# Reading a minibinder interface, mutation by mutation

The surface this binder covers is a largely hydrophobic patch formed by two helices and their neighboring loops, with charged residues around it. It belongs to a RES domain-containing protein from Chitinophaga, and the binder is a helical miniprotein of 76 residues.

Target sequence: MLVYRIVHKKYAGQLYASGFSGRFNSEGKKVIYTAGSIALGMLENLVHRNGAGFNEDFRIMVIYVPDTLEVLYIQKQDLPKRWNIDHDYTLTQPLGDRWYDEGRYPVLKAPSAVVPQEYNYILNIQHTLFKEIKLVDTLPFFADKRIDDIITHYKK

Starting binder: HMEFTSKDLLRVLARLIAKALALEPGSPEYDQTADDIKEVFAGLLLAVDDGQYGGVIRFDEERQERLDRAAERAAQ

The predicted pose of the binder on its target:
Amino acid sequence: MLVYRIVHKKYAGQLYASGFSGRFNSEGKKVIYTAGSIALGMLENLVHRNGAGFNEDFRIMVIYVPDTLEVLYIQKQDLPKRWNIDHDYTLTQPLGDRWYDEGRYPVLKAPSAVVPQEYNYILNIQHTLFKEIKLVDTLPFFADKRIDDIITHYKK
Amino acid sequence: HMEFTSKDLLRVLARLIAKALALEPGSPEYDQTADDIKEVFAGLLLAVDDGQYGGVIRFDEERQERLDRAAERAAQ
Repeated sequence: MLVYRIVHKKYAGQLYASGFSGRFNSEGKKVIYTAGSIALGMLENLVHRNGAGFNEDFRIMVIYVPDTLEVLYIQKQDLPKRWNIDHDYTLTQPLGDRWYDEGRYPVLKAPSAVVPQEYNYILNIQHTLFKEIKLVDTLPFFADKRIDDIITHYKK
Repeated sequence: HMEFTSKDLLRVLARLIAKALALEPGSPEYDQTADDIKEVFAGLLLAVDDGQYGGVIRFDEERQERLDRAAERAAQ
């Protein structure tokens, strides 16, 4: 399957994990967040960056995840209520940390905090099978001035 | 008027993005596609802000008309 990540062009040439904390990982865990579609990835990027990251310096990473790789699936019904509250990851980080620390599955499939009917695919770059996951293309990011400030103006 | 869930708008958005990436920047069709992408993003952001992403999203009349036009063009 293909998954997608939108990043600044200086990071788009390789599968890199910063170790910064996220919704499903504590600080220091080496993971890559991807979206199940380009559209979801663009929407999540727009929401998380408050419109600041929507420009020609960004790229769409196209990442191949072999269908033979095992995926841990967290369903929406397995998550506590209010699991997607902004800036409060205390309900979801323990689930992701357990997945990462157990090291059984190279991929975690979890609901998107932005559109919970859609999925993020979180990649453990330190899993022994991560070497089977490949960056297969880098696409130009659709950037347009009409979109740059939409976060501050969409409520009109 | 069309009925849009967040999933429907994400599908419309995916079609418009694929279309824009295949078009020449600055062409009339690119400009229309970019305007349609902006409209669909705005609709999704409103749906997220209002917590309306579990079902059919309610929009005001003017926005609903613009989203209908964007979805029709995405199907072309």

All structures and outcomes here are computed predictions, untested by experiment. Each design is built on, and compared with, the best so far, called the baseline.

## 1. A14D

Q: Which is predicted to bind more tightly, the A14D design or the starting baseline?

A: The A14D design, by far. In binder helix 1, alanine only grazes target A39. Aspartate rests against that residue and hydrogen-bonds to its backbone, probably anchoring the helix through a polar bond that a methyl group cannot make. A14D carries forward.

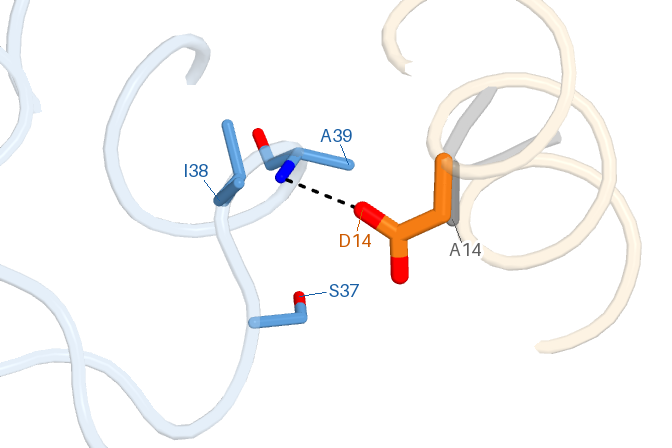
A14D beside target S37, I38 and A39, with the old side chain gray, the new one orange and target residues blue. The close-ups each come from a single predicted structure, whose polar contacts are dashed; only those that persist from model to model count as bonds in the text.

## 2. D14L+L46I

Q: Is D14L+L46I predicted to improve on the baseline?

A: No, it is a large step backward, with no reliable pose. Leucine cannot reproduce binder D14's hydrogen bond, a plausible cause. However, binder L46, which lies against target Y154 and K155, changes too.

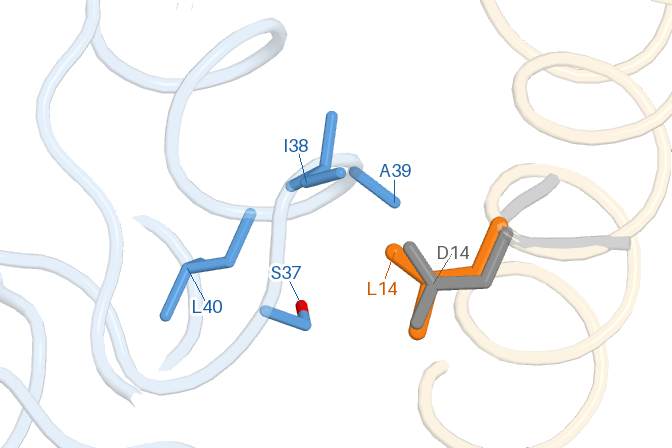
D14L, overlaid on the earlier design's pose, near target S37, I38, A39 and L40.

## 3. L21Y+Y30P+A42M+D49Y

Q: With L21Y+Y30P+A42M+D49Y, would the binder be expected to hold on more firmly?

A: No, less firmly. Binder Y21 gains hydrogen bonds to the target backbone at P140 and F141, and binder M42 keeps the contact with target Y154. But D49Y removes a salt bridge to target K155, and proline may distort binder helix 2. Backbone hydrogen bonds involving binder D31 and R63 also disappear.

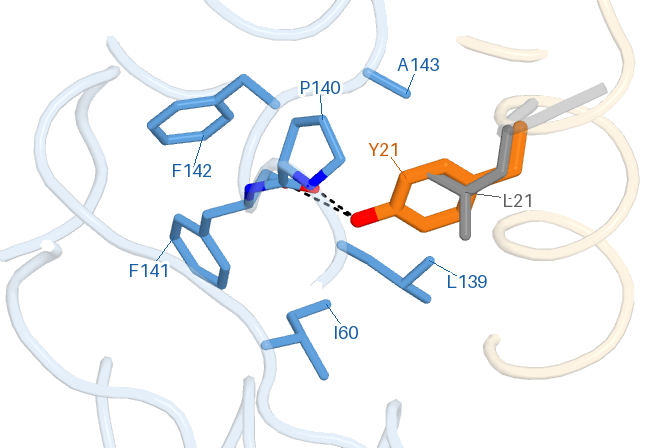
L21Y with target I60 and L139 through A143.

## 4. L10W+K38W

Q: Good or bad for predicted binding: L10W+K38W?

A: Very bad, and the binder's placement becomes uncertain. Binder L10 normally nestles among target A39, L40, V115 and E118, while binder K38 lies along target R146 and I150. Tryptophan may be too bulky at either site.

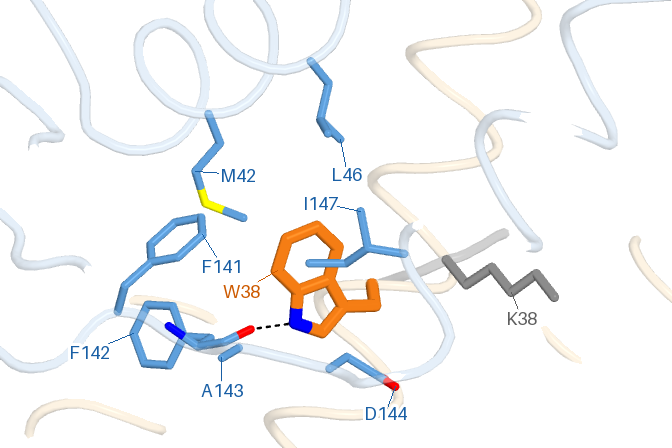
K38W with target residues including M42, L46, F142 and I147.

## 5. K7R+D14V+Y30K+G54N

Q: Is K7R+D14V+Y30K+G54N predicted to bind more tightly than the baseline?

A: No, far less tightly, and no dependable pose emerges. Binder K7, Y30 and G54 only brush the target in the baseline. Suspicion therefore falls on losing binder D14's hydrogen bond, although this design cannot isolate that effect.

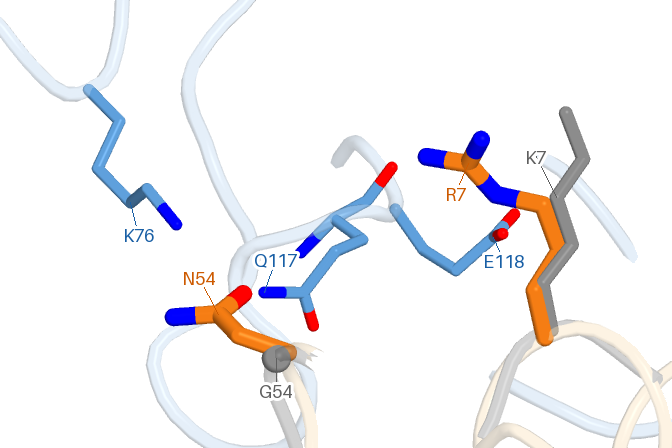
K7R and G54N, overlaid on the earlier design's pose, with target K76, Q117 and E118.

## 6. D35N

Q: Compare D35N with the baseline: which has the tighter modelled binding?

A: Neither; they look equivalent, so the baseline stays. D35, in binder helix 2, forms a salt bridge with target R146, which neutral asparagine hardly touches. The bridge seems dispensable, perhaps because binder D31 also engages that arginine.

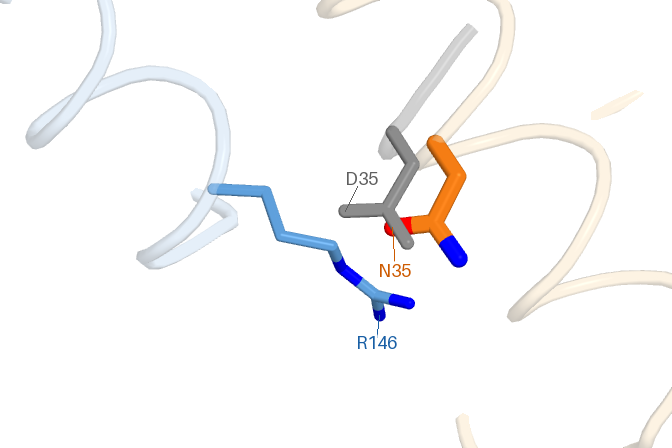
D35N next to target R146.

## 7. R63G+R66K

Q: Do the predictions rate R63G+R66K an improvement?

A: No, a step backward. In binder helix 3, R63 hydrogen-bonds to the backbone of target Y154 and K156, while binder R66 makes only glancing contact. Neither replacement engages the target steadily, and binder D49 loses its salt bridge to target K155. Glycine may also loosen the helix.

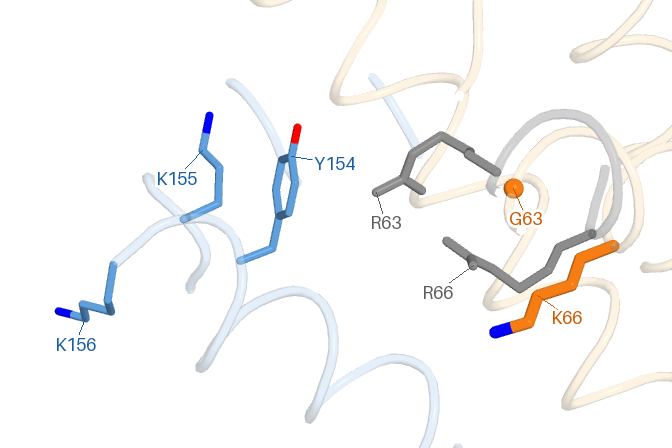
R63G and R66K with target Y154, K155 and K156.

## 8. L45F

Q: Would L45F give the binder a firmer predicted grip?

A: No, a much weaker one. In binder helix 2, leucine fits against target L43, I151 and Y154. Phenylalanine instead meets target L46 and Y154, and polar links to target K155 and K156 are lost. Both side chains are hydrophobic, so shape is the likely problem.

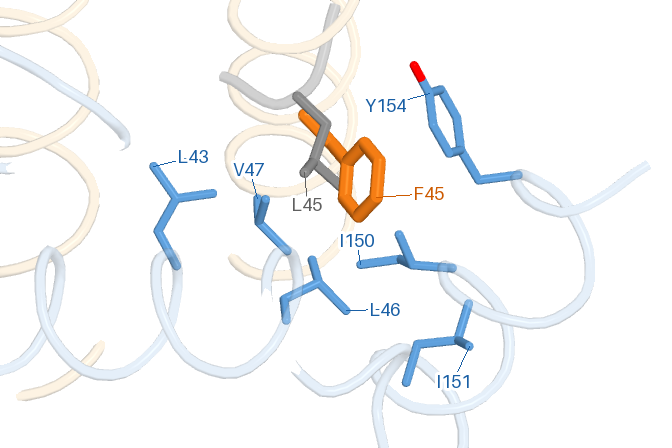
L45F among target L43, L46, V47, I150, I151 and Y154.

## 9. K38Y+L44F

Q: Is K38Y+L44F good or bad for computed binding?

A: Bad, by a wide margin. Binder Y38 still lies along target R146 and I150, and binder F44 keeps target L43 while adding V115. Yet binder L45 loses target L43, and binder R63 loses its bond to target K156. The rings may be nudging other residues out of place.

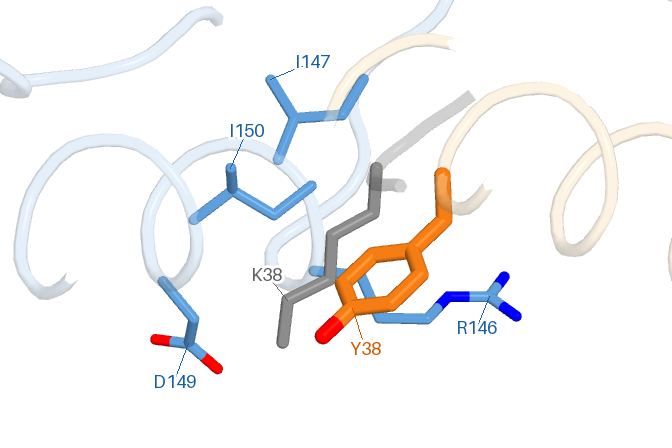
K38Y beside target R146, I147, D149 and I150.

## 10. F41P+R63K

Q: Is tighter binding expected from F41P+R63K?

A: No, far looser binding. Binder F41 spans target M42, L43, L46 and I150. Proline reaches only target L43 and I150 and may kink helix 2, which would fit binder L45 and L46 both losing target Y154. R63K also gives up the hydrogen bonds to the target backbone.

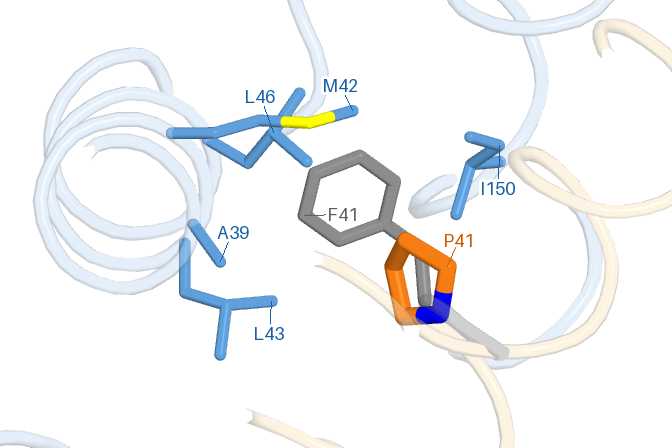
F41P facing target A39, M42, L43, L46 and I150.

## 11. K7Q+Y53V

Q: Between K7Q+Y53V and the baseline, which is predicted to bind more tightly?

A: K7Q+Y53V, by a long way. Binder K7 scarcely reaches target E118, whereas glutamine hydrogen-bonds to it and to the backbone of target Q117. In the binder's loop, Y53V reduces contact with target P116 and Q117. Glutamine, which both donates and accepts hydrogen bonds, looks the likelier contributor, but neither mutation is tested alone. Both carry forward.

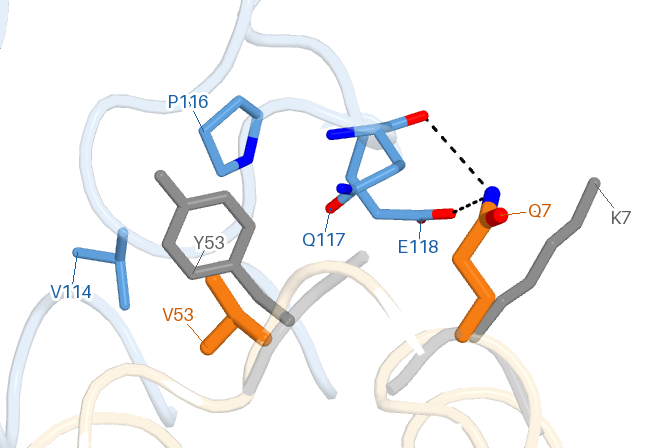
K7Q and Y53V with target V114, P116, Q117 and E118.

## 12. I17W+R63F

Q: Does I17W+R63F count as a predicted improvement?

A: No, it is roughly equal, and the baseline stays. Binder I17 touches target I38, A39 and M42; tryptophan gives up A39 but reaches target I60, F141 and F142. Meanwhile, R63F loses the hydrogen bond to target Y154. A gain and a loss may be cancelling.

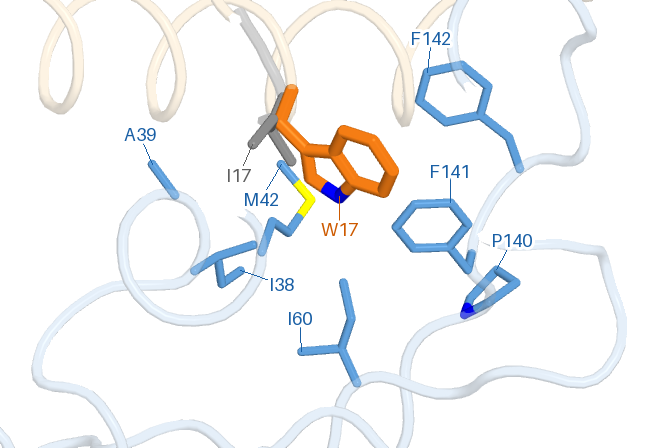
I17W with target residues including I38, M42, I60, F141 and F142.

## 13. L10E+G54N

Q: With L10E+G54N, would the modelled hold be firmer?

A: No, far less firm, with no trustworthy pose. Glutamate brings a negative charge to binder L10's mostly hydrophobic site, beside acidic target E118. That mismatch is a plausible cause, though replacing the binder's loop glycine could also matter.

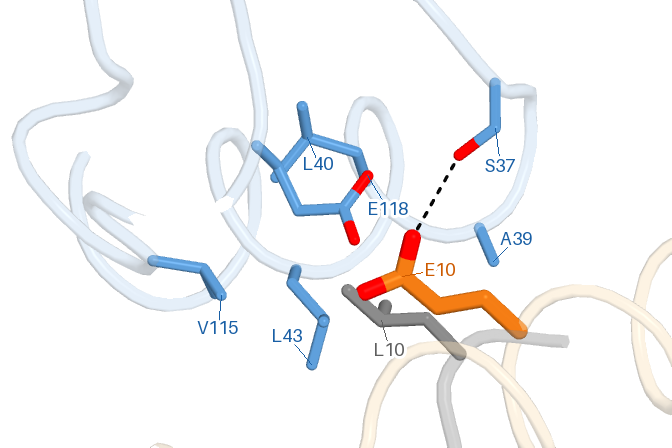
L10E among target S37, A39, L40, L43, V115 and E118.

## 14. L10Y+L13R+I17R+D35Y

Q: Good or bad for expected binding: L10Y+L13R+I17R+D35Y?

A: Very bad, and the binder cannot be placed with confidence. Its L10, L13 and I17 form a hydrophobic stripe over target A39, which probably suits neither charged arginines nor a bulky tyrosine. D35Y also removes the charge that pairs with target R146.

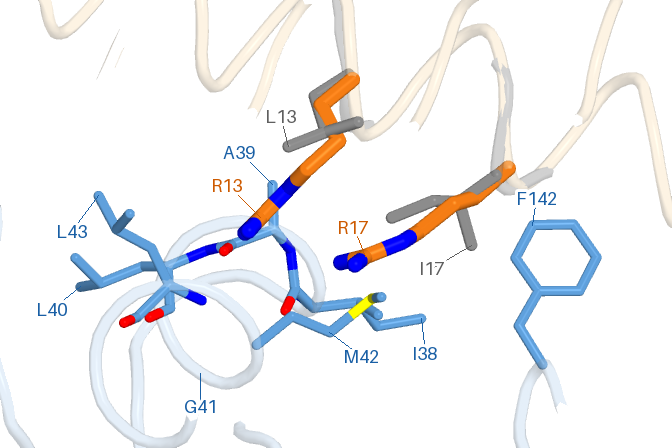
L13R and I17R, overlaid on the earlier design's pose, with target I38 through L43 and F142.

## 15. S6K+L10M+R11Q+D31K

Q: Does S6K+L10M+R11Q+D31K tighten predicted binding?

A: No, it loosens it greatly. Binder K6 only skims the target, and binder M10 keeps most of leucine's contacts. The polar losses look more serious: R11Q drops a hydrogen bond to target S37 and a salt bridge to target E118, while D31K breaks the pairing with target R146. Binder Q7 loses its hydrogen bonds too.

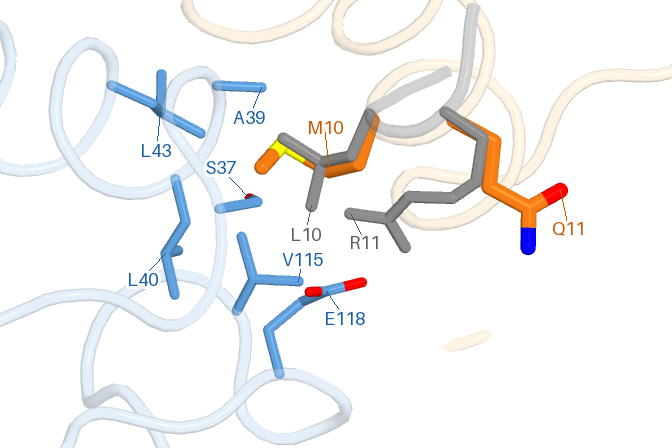
L10M and R11Q with target S37, A39, L40, L43, V115 and E118.

## 16. L13A+L21F+A34L+L46R

Q: Which has the tighter computed binding, L13A+L21F+A34L+L46R or the baseline?

A: The new design. Binder L21 only grazes the target, but phenylalanine settles against target I60, L139 and F142. A34L extends contact from target R146 to F142 and D144. L46R trades contact with target K155 for a hydrogen bond to the backbone of target Y154, while L13A retreats from target A39. Fuller coverage of target F142 may explain the gain, though no mutation is isolated. All four carry forward.

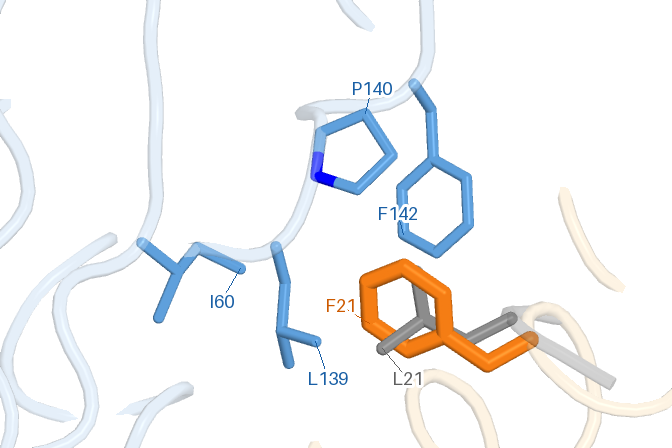
L21F with target I60, L139, P140 and F142.

## What this target wants from a binder

The best design overall is design 16, which carries K7Q+L13A+A14D+L21F+A34L+L46R+Y53V. It ranks far above the start, with a confidently predicted interface.

Final binder: HMEFTSQDLLRVADRLIAKAFALEPGSPEYDQTLDDIKEVFAGLLRAVDDGQVGGVIRFDEERQERLDRAAERAAQ

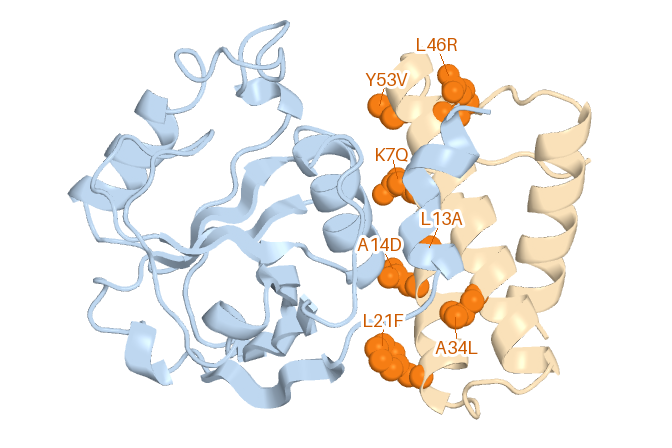
The final complex, with the target pale blue, the binder pale orange and side chains that differ from the start as orange spheres.

The predictions favor a hydrophobic center of binder L10, I17, F41, L44 and L45, covering the target helix around A39 and L43. Fit matters: leucine does far better than phenylalanine at binder position 45. Near target F142 there appears to be room for larger hydrophobic residues, such as binder F21 and L34.

Around that center, they favor polar side chains that reach the target backbone. Binder D14 has the clearest support, while Q7 and R63 are backed only by combined mutations. The best design also pairs binder R11 with target E118 and binder D31 with target R146, whereas the charge on binder D35 seems optional.

They disfavor designs that put charged or aromatic residues at binder position 10, arginines along the hydrophobic stripe, nonpolar residues at 14, rings at 38 or 44, or proline in helix 2. Most of these warnings come from grouped mutations, so they are less certain for any one position.